Target, a BrnT family toxin from Pseudomonadota: MRDFEWSTALILEDDRFDYGECRYRAMGYIGNRLHVVVFTPRGDAVHVISFRKANKREVKNYDQETQS

Starting nanobody, numbered sequentially along its chain: QVQLQESGGGLVAAGGSLRLSCAASGNTDSIRVMGWYRQAPGKERELVASIMFTFLPKYADSVKGRFTISRDNAKNTVYLAMASLKPEDTAVYYCAANTRRLIRFPGDDESDYDYWGQGTQVTVSS

Co-folded model of the target and the binder:
Amino acid sequence: MRDFEWSTALILEDDRFDYGECRYRAMGYIGNRLHVVVFTPRGDAVHVISFRKANKREVKNYDQETQS
Amino acid sequence: QVQLQESGGGLVAAGGSLRLSCAASGNTDSIRVMGWYRQAPGKERELVASIMFTFLPKYADSVKGRFTISRDNAKNTVYLAMASLKPEDTAVYYCAANTRRLIRFPGDDESDYDYWGQGTQVTVSS
């Protein structure tokens, strides 16, 4: 998960599957490629649950949500 | 509802230090991001620093290396430690909270912050 660009990330709290801890889904760039990371905060750090490249629908959604 | 109360502002000589605090009360479980904005006379309000959780801080370029944001979740309080203060840092400093579940560019967009404090004056004498 290194080099993930948090400053331009789109983050959504996902509470549908978390009865004991909050989960978050972040869409953000590594280099020129958008990725999706599901994580939970534990202590002072991110605990990554899953991590993958974004698909076409997710790229489209990211572009739509980040337009001014 | 969320209420924010700033403290710690005042007059300080250039090169000095100051620590701002912002205590949150009310529905604090909903707070996703906390941040500090400032507005100097005749200027637009600008981001100083923001923090998501206790470990994802973001800083304006003008304050990097001089200011540190931190957050104590147990006290529902965010702090801004300001060092090496310059006259250009003179402004009213506002605490802000973002309670939205969708967070675009954590801390970047002023319109994403839905709760604001009353502001505390920081004056840096030359």

The site centers on the target's strand from T8 to E13. The binder's CDR3 runs alongside it, with R101, I103 and F105 making backbone hydrogen bonds to target E13, I11 and A9. CDR2 covers a neighboring, largely nonpolar surface that includes target W6, Y24, F39, P41 and V46, while CDR1 reaches E13. All structures and binding outcomes here are computed predictions, and none has been measured.

## Trial 1: P106D + G107L

In the binder's CDR3, P106 rests against target I11, while G107 has no steady partner. P106D + G107L is predicted to destabilize the complex. The variant has no reliable docked position. Aspartate may sit poorly beside nonpolar I11, although either substitution could also reshape the loop.

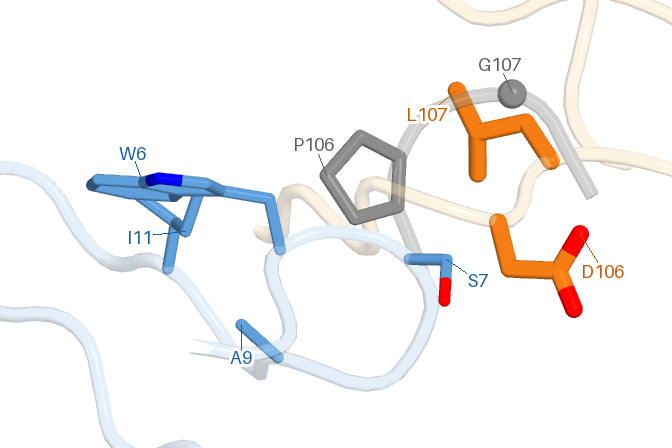
P106D + G107L near target W6, S7, A9 and I11, with old side chains gray, new ones orange and target residues blue. Each close-up shows one of several predicted models, with close polar atoms joined by dashes; some don't hold up in repeat predictions, and the text doesn't count them.

## Trial 2: F55I + R101L

The binder's F55, in CDR2, lies against target P41, D44, A45 and V46. Its R101 pairs with the E13 backbone and forms a salt bridge to D15. F55I + R101L is expected to reduce affinity, and the binding geometry becomes uncertain. Losing the broad ring, the positive charge or both could account for this.

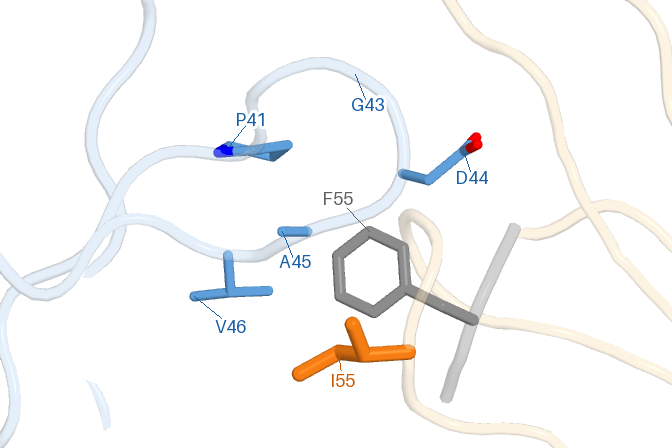
F55I beside target P41, D44, A45 and V46.

## Trial 3: F53L + L102F

F53L + L102F changes binder residues that cover target Y24, F39 and P41 (F53) and L10 and L12 (L102). Predicted affinity falls, with no dependable placement of the nanobody. Both positions remain hydrophobic, so shape may matter as much as nonpolar character.

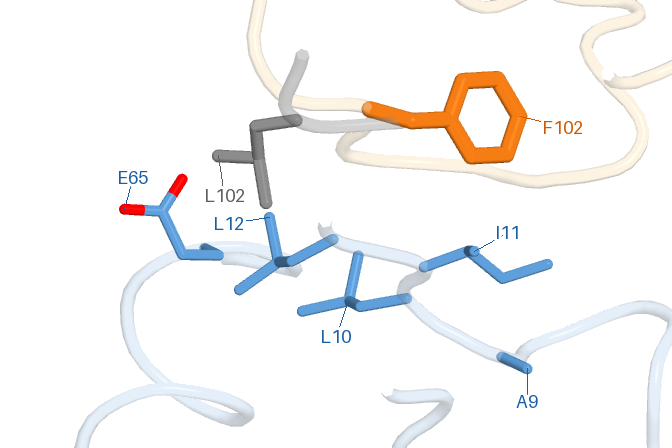
L102F near target L10, I11 and L12.

## Trial 4: R101D + I103M

The binder's R101 and I103 hydrogen-bond to the target backbone at E13 and I11, and R101 also reaches D15. Together, R101D + I103M is predicted to destabilize the complex. No clear pose emerges. Aspartate would plausibly be repelled by E13 and D15, and methionine lacks the β-branching that suits isoleucine to a strand.

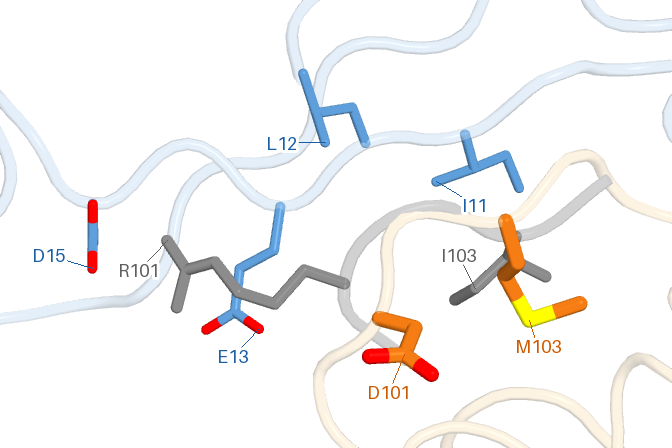
R101D + I103M, overlaid on the earlier design's pose, beside target I11, L12, E13 and D15.

## Trial 5: F55M + L56I

F55M + L56I alters CDR2 where F55 meets target P41 and D44 to V46, and L56 meets W6. Affinity is expected to drop, and the docking is unresolved. Flexible methionine may replace a flat ring poorly, or isoleucine may fit less well against W6.

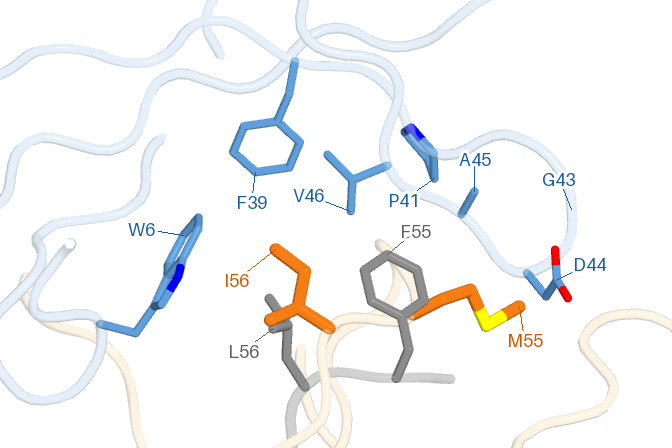
F55M + L56I near target W6, P41, A45 and V46.

## Trial 6: F55L + R104H

Here binder F55, on the patch around target P41, changes along with R104, which leans on target L10. The predicted effect of F55L + R104H is a less stable complex. With no trustworthy pose to inspect, one can only infer that the smaller side chains cover less of the target.

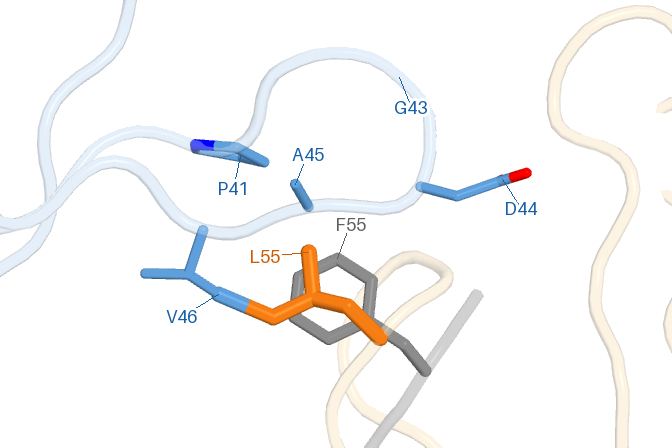
F55L beside target P41, D44, A45 and V46.

## Trial 7: F55L + R101H

F55L + R101H replaces the same CDR2 ring and the arginine that pairs with target D15. It is expected to reduce affinity. The nanobody finds no well-defined position. Histidine is shorter than arginine and mostly neutral, so it probably cannot keep the salt bridge.

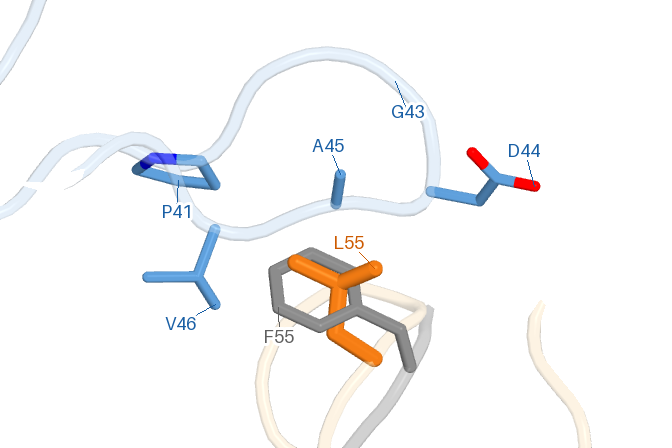
F55L near target P41, G43 and V46.

## Trial 8: F55I + R101H

F55I + R101H puts isoleucine in place of the ring against target P41 and V46, and histidine in place of D15's partner. The complex is predicted to be destabilized, again without a settled pose. Every F55 replacement has accompanied a loss, which suggests a preference for the ring, though none is tested alone.

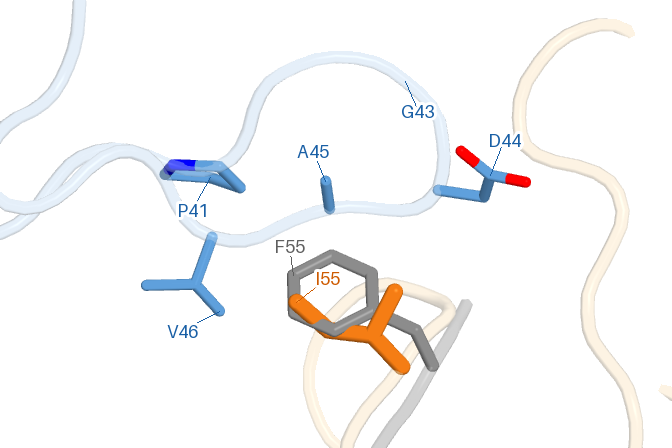
F55I near target P41, G43 and V46.

## Trial 9: R32K + K58N

In CDR1, the binder's R32 forms a salt bridge with target E13, while K58 in CDR2 only grazes S7. R32K + K58N is expected to enhance affinity and becomes the running best.

K32 keeps the salt bridge and also packs against E13, whereas N58 makes no steady contact. Binder R101 gains another hydrogen bond to the E13 backbone, and F105 leaves T8 and T66. A closer fit around E13 may explain the gain, but the contribution of N58 cannot be separated.

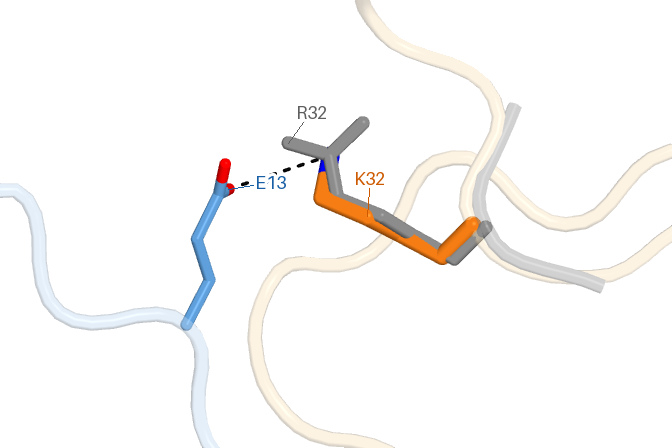
R32K beside target E13.

## Trial 10: L102F + R104M

In the running best, binder L102 covers target L10 and L12, while R104 touches L10 and forms a salt bridge with E65. L102F + R104M is predicted to destabilize the complex severely. No credible pose remains. Phenylalanine may crowd the target leucines, and methionine offers E65 no charged partner.

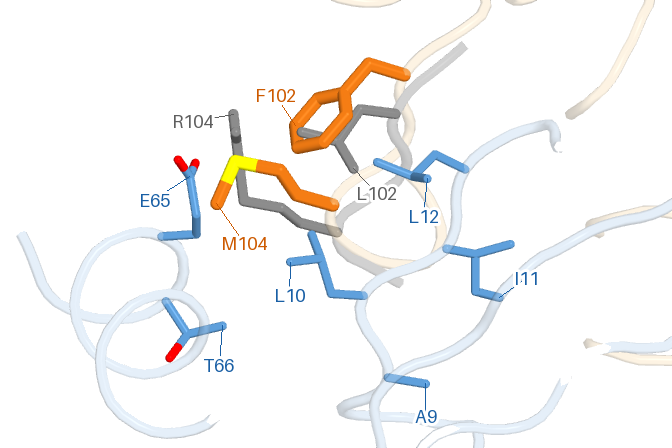
L102F + R104M near target L10, L12 and E65.

## Trial 11: R104D + P106Q

R104D + P106Q changes the binder arginine at target L10 and E65, and the proline that now rests on S7. Lower affinity is expected, and the arrangement of the partners is uncertain. Aspartate could repel E65, while removing proline could loosen CDR3.

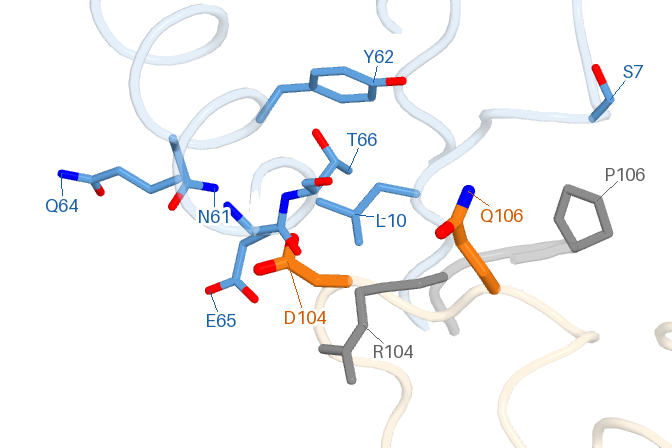
R104D + P106Q, overlaid on the earlier design's pose, near target S7, L10 and E65.

## Trial 12: R104F + F105L

Next to R104, with its L10 and E65 contacts, binder F105 packs against target W6 and bonds to the A9 backbone. R104F + F105L is expected to reduce affinity sharply. The variant cannot be placed with confidence. Position 104 loses its polar end and position 105 its ring, and either might be responsible.

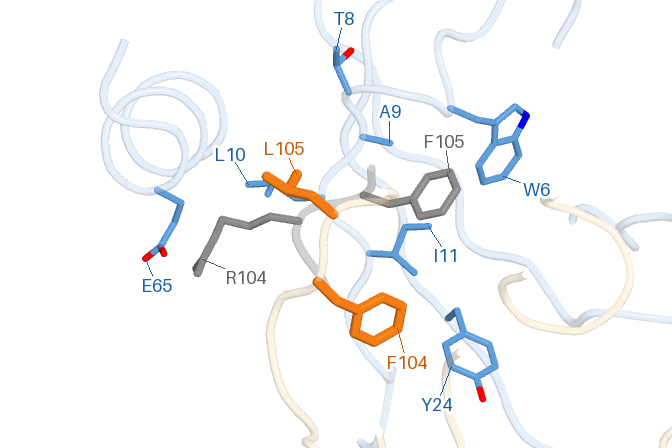
R104F + F105L near target W6, A9, L10 and E65.

## Trial 13: R101H + P106Q

The binder's R101 hydrogen-bonds to target E13 and pairs with D15, and P106 touches S7. The prediction for R101H + P106Q is a destabilized complex.

H101 keeps the backbone pairing and hydrogen-bonds to E13, but the D15 salt bridge is gone. Q106 bonds to the S7 backbone and packs against T8 and T66. These additions apparently fail to offset the loss of arginine's charge or proline's rigidity.

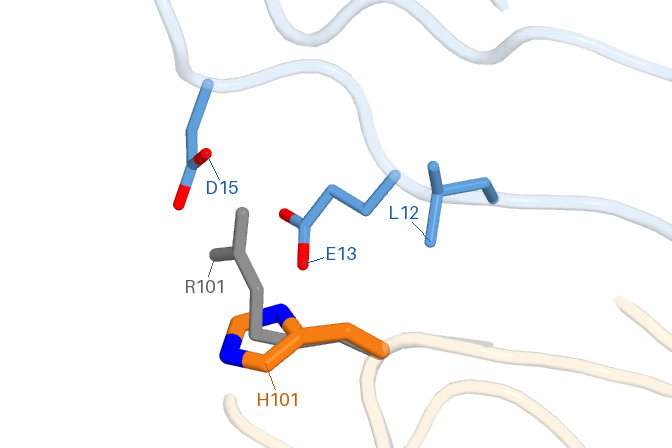
R101H beside target L12, E13 and D15.

## Trial 14: F105W + G107V

F105W + G107V enlarges the binder ring that meets target W6 and replaces a glycine with no steady contact. The pair is predicted to stabilize the complex greatly and is carried into the running best.

W105 keeps both the W6 packing and the backbone bond to A9. V107 has no lasting target partner, and binder F55 loses touch with A45. The contacts do not explain so large a gain. The indole may bury more surface, or valine may restrain the loop.

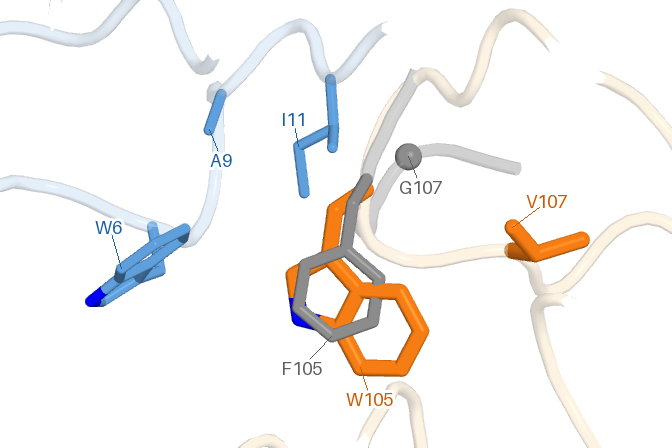
F105W + G107V near target W6, A9 and I11.

## Trial 15: N98I + R104Y

Binder N98, in CDR3, makes no steady target contact, and R104 now lies against target T66 and hydrogen-bonds to its backbone. N98I + R104Y is expected to enhance affinity, so both substitutions join the running best.

Y104 packs against T8 and T66, while I98 stays out of steady contact. Elsewhere, binder F53 reaches I11, R101 packs against E13, and W105 gives up W6 while gaining a backbone bond to T8. Tyrosine may help seat CDR3 along the strand, or I98 may shape the loop. Phenylalanine at 104 accompanied a loss, but with a different residue at 105, so the hydroxyl's role remains open.

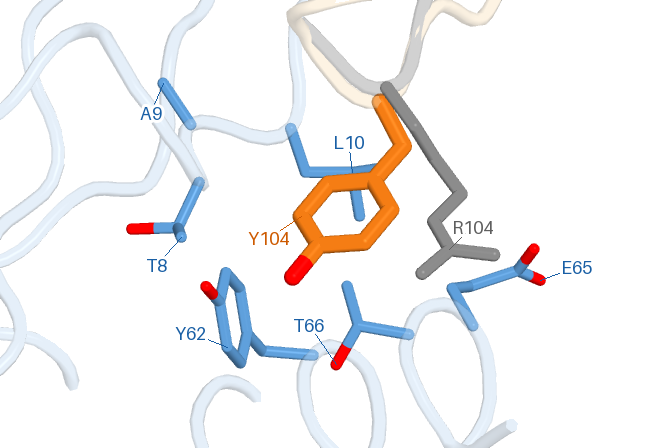
R104Y near target T8, L10 and T66.

## Trial 16: F53I + L102N

The binder's F53 now spans target I11, Y24, F39 and P41, and L102 still covers L10 and L12. A large loss of affinity is expected from F53I + L102N. No convincing pose is found. Isoleucine probably underfills the aromatic patch, and asparagine would put a polar group against the leucines.

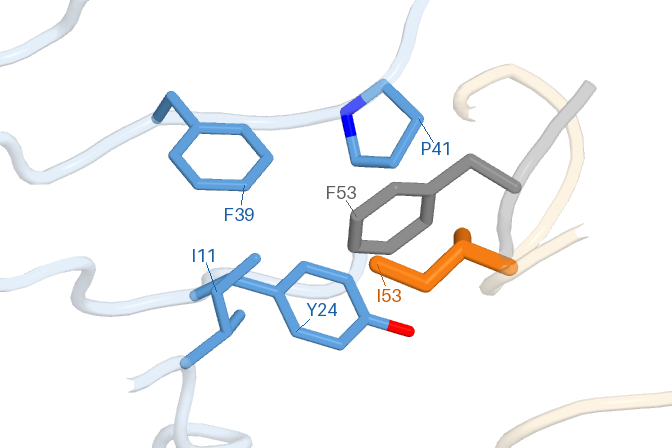
F53I beside target I11, Y24, F39 and P41.

## What the target wants

The best design overall, from trial 15, carries R32K + K58N + N98I + R104Y + F105W + G107V: QVQLQESGGGLVAAGGSLRLSCAASGNTDSIKVMGWYRQAPGKERELVASIMFTFLPNYADSVKGRFTISRDNAKNTVYLAMASLKPEDTAVYYCAAITRRLIYWPVDDESDYDYWGQGTQVTVSS

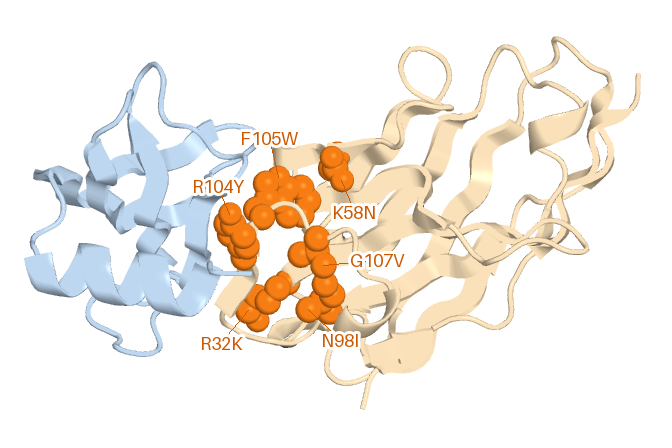
The final complex, with the target pale blue, the binder pale orange and side chains that differ from the start as orange spheres.

This design has a confidently modelled interface and is predicted to bind far more strongly than the start. The predictions favor a CDR3 whose R101, I103 and W105 pair through the backbone with target E13, I11, A9 and T8. Along that strand they favor L102 over L10 and L12, Y104 against T8 and T66, and P106 at S7.

Near acidic E13 they favor positive side chains, K32 and R101, although R101's salt bridge to D15 is absent from the final model. In CDR2 they favor aromatic F53 on I11, Y24, F39 and P41, and F55 on V46. M52 on I11, L56 on W6 and a hydrogen bond from T54 to the G43 backbone complete the interface.

The predictions disfavor aliphatic replacements for F53, F55 or the ring at 105, phenylalanine or asparagine at 102, loss of R101 or P106, and aspartate at 101, 104 or 106. Because every substitution is tested in a pair, each of these preferences remains an inference.